Q: The target is a transcriptional regulator from Gallaecimonas: MNQSLQFLDAAVFDEASGSIRLDATFNGWRIPCYFHASWFDESQLLAAQADDLINREQLRMEDVIEEALAAEALDVQGELHFD

The starting antibody Fv, with each chain numbered sequentially, is: VH: QVQLQESGPGLVKPSETLSLTCTVSGGSISSGGYYWGWIRQPPGKGLEWIGSISYRGRTNYNPSLKSRVTISVDTSKNQFSLKMNSMTAADTAVYYCARVLHVRVRDVRERYLTVSKYWGQGTLVTVSS VL: QSALTQPPSVSGAPGQRVAISCTGSSANIGAGNYVHWYQQLPRTAPKLLIYGNSNRPSGVPDRFSGSQSGTSASLVITGLQPEDEADYFCQSYDNSINLQVFGTGTKVTVL

The predicted pose of the binder on its target:
Amino acid sequence: MNQSLQFLDAAVFDEASGSIRLDATFNGWRIPCYFHASWFDESQLLAAQADDLINREQLRMEDVIEEALAAEALDVQGELHFD
Amino acid sequence: QVQLQESGPGLVKPSETLSLTCTVSGGSISSGGYYWGWIRQPPGKGLEWIGSISYRGRTNYNPSLKSRVTISVDTSKNQFSLKMNSMTAADTAVYYCARVLHVRVRDVRERYLTVSKYWGQGTLVTVSS
Amino acid sequence: QSALTQPPSVSGAPGQRVAISCTGSSANIGAGNYVHWYQQLPRTAPKLLIYGNSNRPSGVPDRFSGSQSGTSASLVITGLQPEDEADYFCQSYDNSINLQVFGTGTKVTVL
């Protein structure tokens, strides 16, 4: 079975949730992944902080997404939230 | 790849404080994303979760042990530690440290995936005079 | 504090099938929280055997399989081998205490 994980879109600040969103493409399915303020040891995230946090943390964000997807935590319709 | 190792005294007197340290190698506590936990197992018995800590110090404790447990982290040494006050013979157990992946999966409902892939080898702590 | 309930022991001859049940509550398995299984050989640390209800880590033989339904989960070992003699623990997350909860443990004996 050919399983692949790709991050085709850049991580961005998601205004609606107040979190940083990094979408994974796993086996052809898009899986939204959200990193909330507590994951960054912040009480809240501001849009102005997002680029700096993403630059510092993206490899770590990708790492935990990969570990969670290796656990096959999602049906193909779900999304992941990291607190 | 990630390895955890417990260290500390194997013998503790009744009423004294247990102090254990877990050293992490092959990975970094300060990278964020994982929690770091303590589990114990009395000889011949089952596993009991003690608590966990994030790299920035946010803790989550077993309510039944919370009054006498403190977990701390030292990211500069890539270590986290357990202190447990007022030890009794009932606290004799093998103590393990572990890495915790904790993720909330949301589709129709929210479900937790909380799992420990990496464990230390364990250290026996005996409480005896 | 509630634990997940497992039979204390099961046994089988080499090549046979054994199943280990893991029964929880509406606060843990019944809430849909994932079930994991650990194998513990004598005097060793638990090792992750099955995670996310049914997934095998690399290196775990396909004779081990897991499933979940309702408030319960099951580990099945087909083609039982002498090296499968060990203790097996299930584990989930309990929403009422916001903490991992382990099963009571099952000793598998190979006859």

A: Every structure and outcome here is a computed prediction, not an experimental result.

Q: Would dropping the variant with VH Arg106 to Asn and VH Leu113 to Ile mean missing a better binder?

A: No, predicted binding declines. VH Asn106 keeps the backbone hydrogen bond to target Glu79 but loses arginine's salt bridge to it and the contacts with target His81. VH Ile113 touches target Glu72 instead of Ala71 and Ala73. Either edit could be responsible.

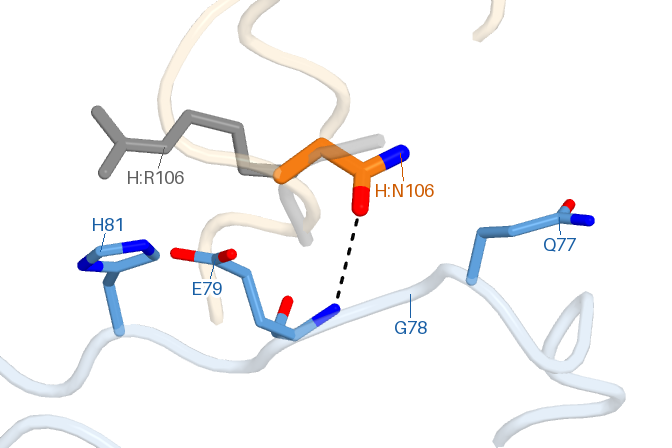
VH Arg106 to Asn, with the old side chain gray, the new one orange, and target Gln77, Gly78, Glu79 and His81 blue. Dashes in these pictures mark polar contacts in a single prediction; a bond that most other predictions lack is treated as absent in the text.

Q: With VH Asp107 to Tyr and VL Asn55 to Asp, does the binder become less sticky?

A: No, it is predicted to be about equally sticky, so the parent sequence stays. VH Tyr107 removes a negative charge near target Asp75 and hydrogen-bonds to Gln77, but VL Asp55 puts one beside target Glu72. The effects may cancel.

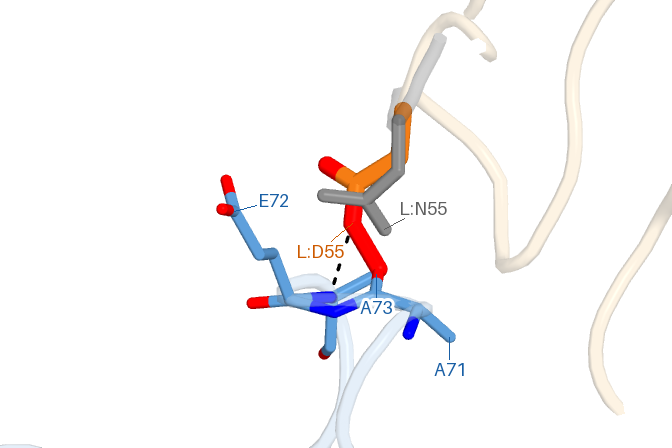
VL Asn55 to Asp, beside target Ala71, Glu72 and Ala73.

Q: Is binding lower or higher after VH Arg106 to Ser and VH Arg109 to Thr?

A: Higher in the prediction, and this becomes the parent sequence. VH Ser106 retains only the backbone bond to target Glu79, and VH position 109 has no stable contact before or after. The contacts don't explain the gain, but the salt bridge to target Glu79 appears dispensable.

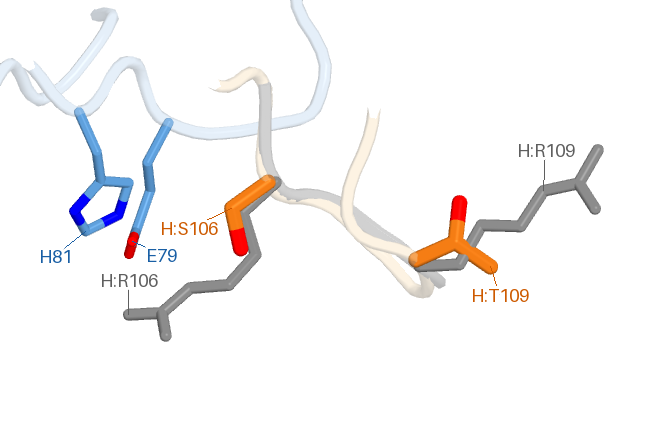
VH Arg106 to Ser and Arg109 to Thr, with target Glu79 and His81.

Q: Where does the variant with VH Glu110 to Asp and VH Thr114 to Ser stand against the parent sequence?

A: Behind it in predicted binding. Neither position steadily touches the target. Elsewhere, VL Tyr34 gains a hydrogen bond to target Glu72 while VH Tyr34 loses packing against target Asp63, leaving no clear explanation.

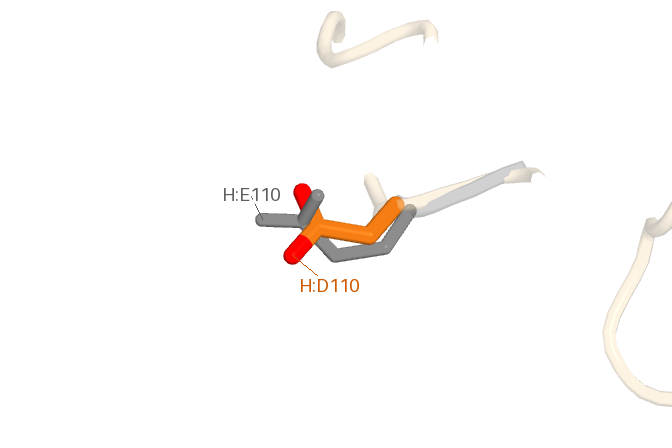
VH Glu110 to Asp, with no target residue near enough to show.

Q: Up, down, or flat: binding after VH Tyr55 to Trp and VL Tyr51 to Leu?

A: Up, as modelled, and both edits carry forward. VH Trp55 still lies against target Arg60 but loses tyrosine's hydrogen bond to Glu57. In the framework, VL Leu51 stays against target Ala71 without tyrosine's bonds to the backbone there. Nonpolar fit may matter more than those bonds.

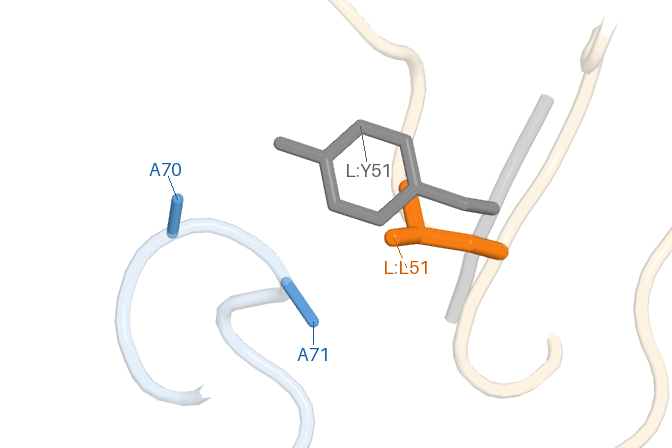
VL Tyr51 to Leu, beside target Ala70 and Ala71.

Q: Would I miss a better binder by skipping the variant with VH Arg99 to Glu, VH Asp107 to Arg, VL Leu51 to Trp and VL Asn55 to Arg?

A: No, predicted binding falls sharply. Reversing the charge at VH position 99 removes its salt bridge to target Glu67, and VL Arg55 loses the hydrogen bonds to the backbone of target Ala71 and Glu72. These losses plausibly outweigh the contacts VH Arg107 and VL Trp51 add.

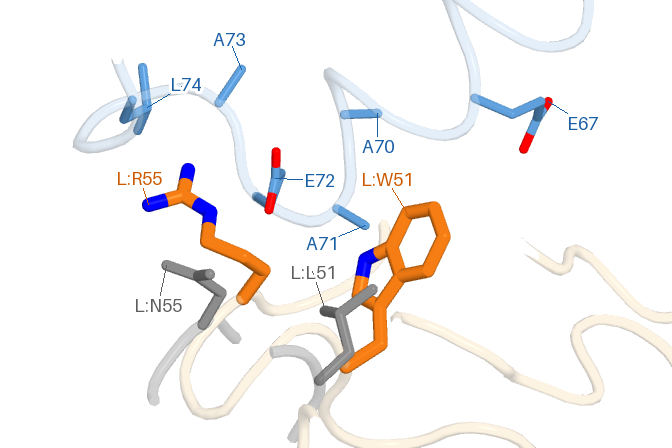
VL Asn55 to Arg and Leu51 to Trp, with target Glu67 and Ala70 through Leu74.

Q: Does the binder become less sticky with VH Val100 to Thr, VH Val108 to Gly, VH Glu110 to Asp and VL Gly52 to Ser?

A: No, it is predicted to be stickier, and all four join the parent sequence. In CDR-L2, VL Ser52 offers a hydroxyl that glycine lacks and hydrogen-bonds to the backbone of target Ala71. VL Tyr34 shifts from target Ala73 to Glu72. The edited VH positions make no lasting contact, so serine offers the most visible explanation, though its effect isn't isolated.

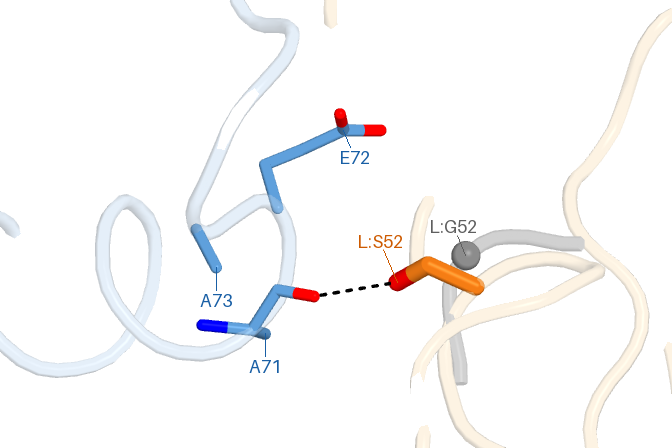
VL Gly52 to Ser, beside target Ala71, Glu72 and Ala73.

Q: Is binding lower or higher after VH Tyr35 to Asn and VH Val103 to Leu?

A: Lower, by prediction. VH Leu103 meets the same target residues as valine: Ala68, Leu80 and Phe82. The shorter VH Asn35 loses the hydrogen bond to the backbone of target Asp83. That loss or leucine's extra bulk could be the cost.

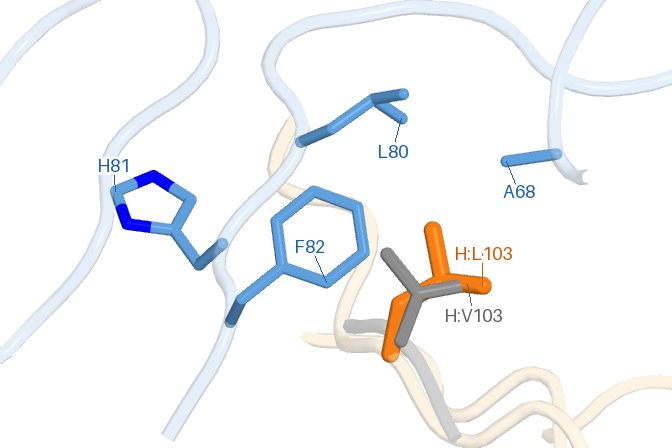
VH Val103 to Leu, with target Ala68, Leu80, His81 and Phe82.

Q: Where does the variant with VH Val103 to Ile, VH Arg104 to Lys, VH Ser106 to Arg and VL Leu51 to Tyr stand?

A: Far behind the parent sequence in predicted binding. VH Ile103 loses touch with target Ala68 and Leu80, and VH Lys104 lacks the salt bridge to target Asp83. The restored VH Arg106 and VL Tyr51 add contacts, apparently without compensating. Even conservative swaps may upset this stretch of CDR-H3.

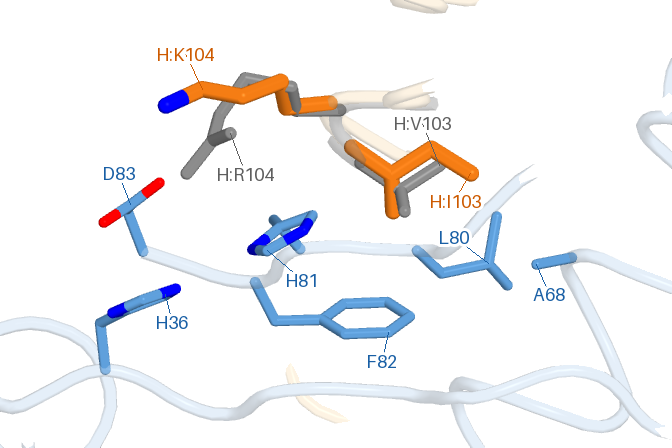
VH Arg104 to Lys and Val103 to Ile, with target Ala68 and Leu80 through Asp83.

Q: Up, down, or flat: binding after VH Ser106 to Ala and VL Ser52 to Lys?

A: Steeply down, as computed. VH Ala106 keeps the backbone bond to target Glu79. VL Lys52 gains a salt bridge to target Asp75 but loses the bond to Ala71, while VL Tyr34 leaves target Glu72 and VH Val105 leaves target Leu80. The long lysine may unsettle its surroundings.

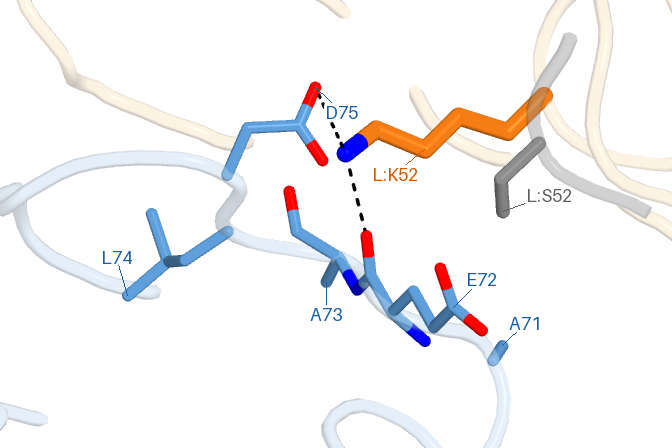
VL Ser52 to Lys, beside target Ala71 through Asp75.

Q: Would dropping the variant with VH Val103 to Leu and VH Arg104 to Asn cost me a better binder?

A: No, predicted binding is far weaker. In the parent sequence, these positions engage target Ala68 and Leu80 through Asp83. Neutral asparagine cannot form arginine's salt bridge, but the variant's placement is too uncertain to describe new contacts.

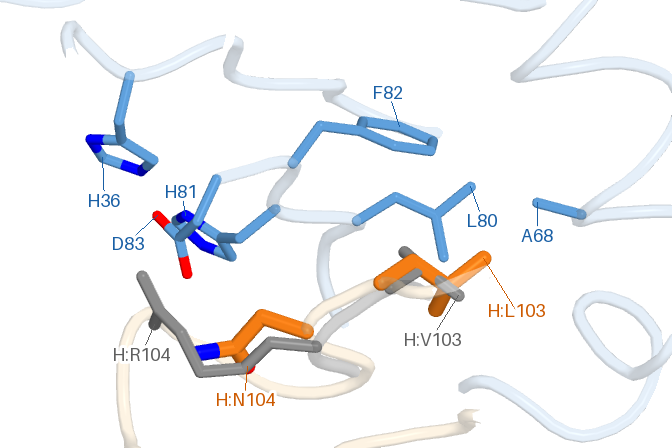
VH Arg104 to Asn and Val103 to Leu, with target Ala68 and Leu80 through Asp83.

Q: With VH Leu101 to Pro and VL Leu51 to Tyr, is the binder less sticky?

A: Yes, much less in the prediction. VH Pro101 gives up leucine's packing against target Glu67 and Ala68, while VL Tyr51 still touches target Ala71. Hydrogen bonds to target Ser38, Asp63 and Asp83 also vanish, so proline's rigid backbone may distort the wider fit.

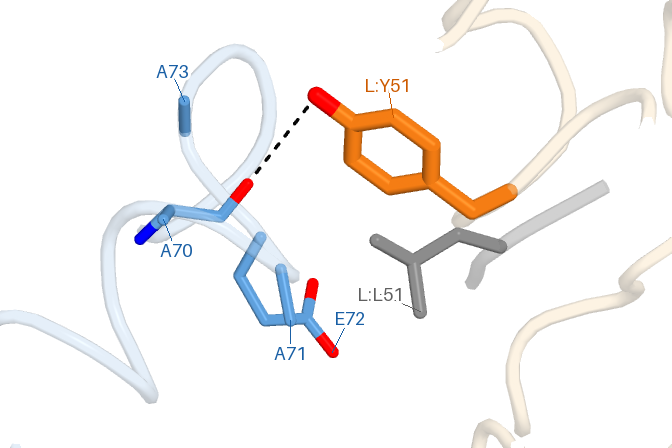
VL Leu51 to Tyr, beside target Ala70 through Ala73.

Q: Is binding lower or higher after VH Arg104 to Lys and VH Asp107 to Gly?

A: Lower, as modelled. VH Lys104 holds on to target His81 but again misses Asp83, while VH position 107 only grazes target Gly78 either way. This suggests that arginine's reach and forked tip matter beyond its charge.

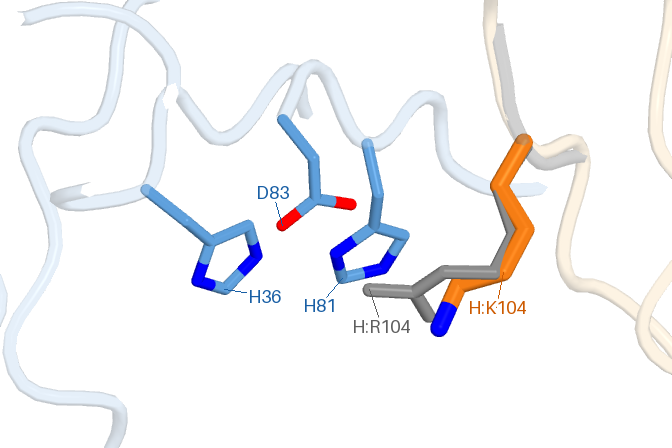
VH Arg104 to Lys, with target His36, His81 and Asp83.

Q: Where does the variant with VH Tyr34 to Lys, VH Trp55 to Val, VH Arg58 to Gln and VH Leu101 to Phe stand?

A: Behind the parent sequence in predicted binding. VH Lys34 trades a hydrogen bond to target Asp63 for a salt bridge to Glu67. VH Val55 no longer reaches target Trp39 and Arg60, and VH Gln58 loses the bond to target Ser38. VH Phe101 adds contact with target Val64, seemingly too little to compensate.

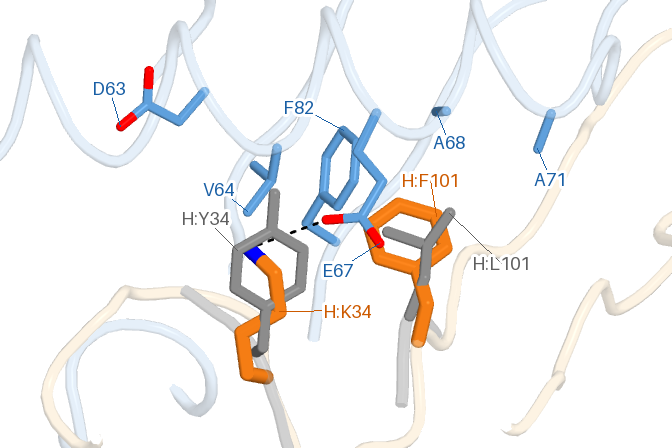
VH Leu101 to Phe and Tyr34 to Lys, with target Asp63, Val64, Glu67 and Ala68.

Q: Up, down, or flat: binding after VH Ser31 to Ile and VH Gly32 to Arg?

A: Far down, by prediction. VH Ile31 rests against target Arg60. VH Arg32 gains salt bridges to target Asp41 and Glu57 but sits near the target's positive Arg56 and Arg60. The backbone bonds from VH positions 30 and 32 to target Arg60 disappear, as do CDR-H1's bonds to target Asp63 and Asp83. Crowding and repulsion are plausible causes.

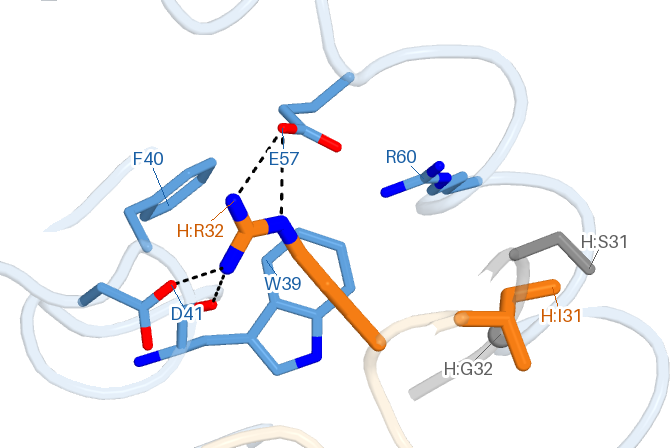
VH Gly32 to Arg and Ser31 to Ile, with the old binder overlaid on the new pose, near target Trp39, Asp41, Glu57 and Arg60.

Q: Which design is best overall?

A: The one carrying VH Trp55, Thr100, Ser106, Gly108, Thr109 and Asp110 with VL Leu51 and Ser52. Its interface is confidently modelled, and it is predicted to bind far better than the start: VH: QVQLQESGPGLVKPSETLSLTCTVSGGSISSGGYYWGWIRQPPGKGLEWIGSISWRGRTNYNPSLKSRVTISVDTSKNQFSLKMNSMTAADTAVYYCARTLHVRVSDGTDRYLTVSKYWGQGTLVTVSS VL: QSALTQPPSVSGAPGQRVAISCTGSSANIGAGNYVHWYQQLPRTAPKLLILSNSNRPSGVPDRFSGSQSGTSASLVITGLQPEDEADYFCQSYDNSINLQVFGTGTKVTVL

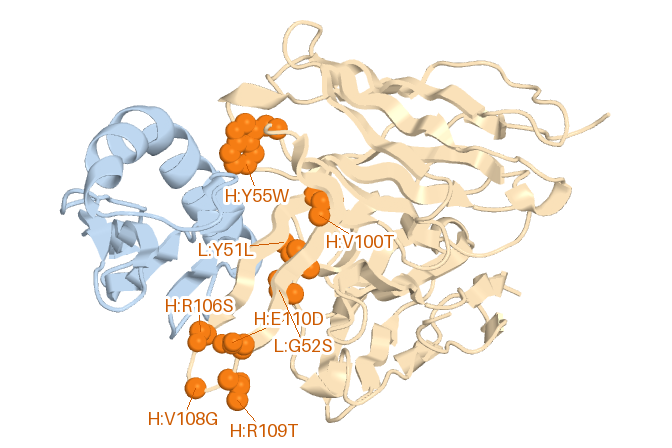
The final complex, with the target pale blue, the binder pale orange and the changed side chains as orange spheres.

Q: What does this target want from a binder?

A: The predictions favor a CDR-H3 that pairs its backbone with the target strand at Glu79 and His81, with serine sufficient at VH position 106. Modest aliphatic side chains, VH Leu101, Val103 and Val105, cover target Ala68, Leu80 and Phe82, while VH Arg99 and Arg104 meet acidic target Glu67 and Asp83.

Around that core, they favor hydrogen-bonding side chains at VH Tyr34, Tyr35 and Arg58, with tiny VH Gly32 and aromatic VH Trp55 beside target Arg60. Nonpolar VL Leu51 and small, polar VL Ser52 suit the helix end at target Ala71, with VL Tyr34 bonding to target Glu72.

Since the edits come in groups, single-position lessons are inferences. The predictions argue against replacing VH Val103 or Arg104, reversing the charge of VH Arg99, putting proline at VH position 101, or placing long positive side chains at VH position 32 or VL position 52, even when they gain salt bridges.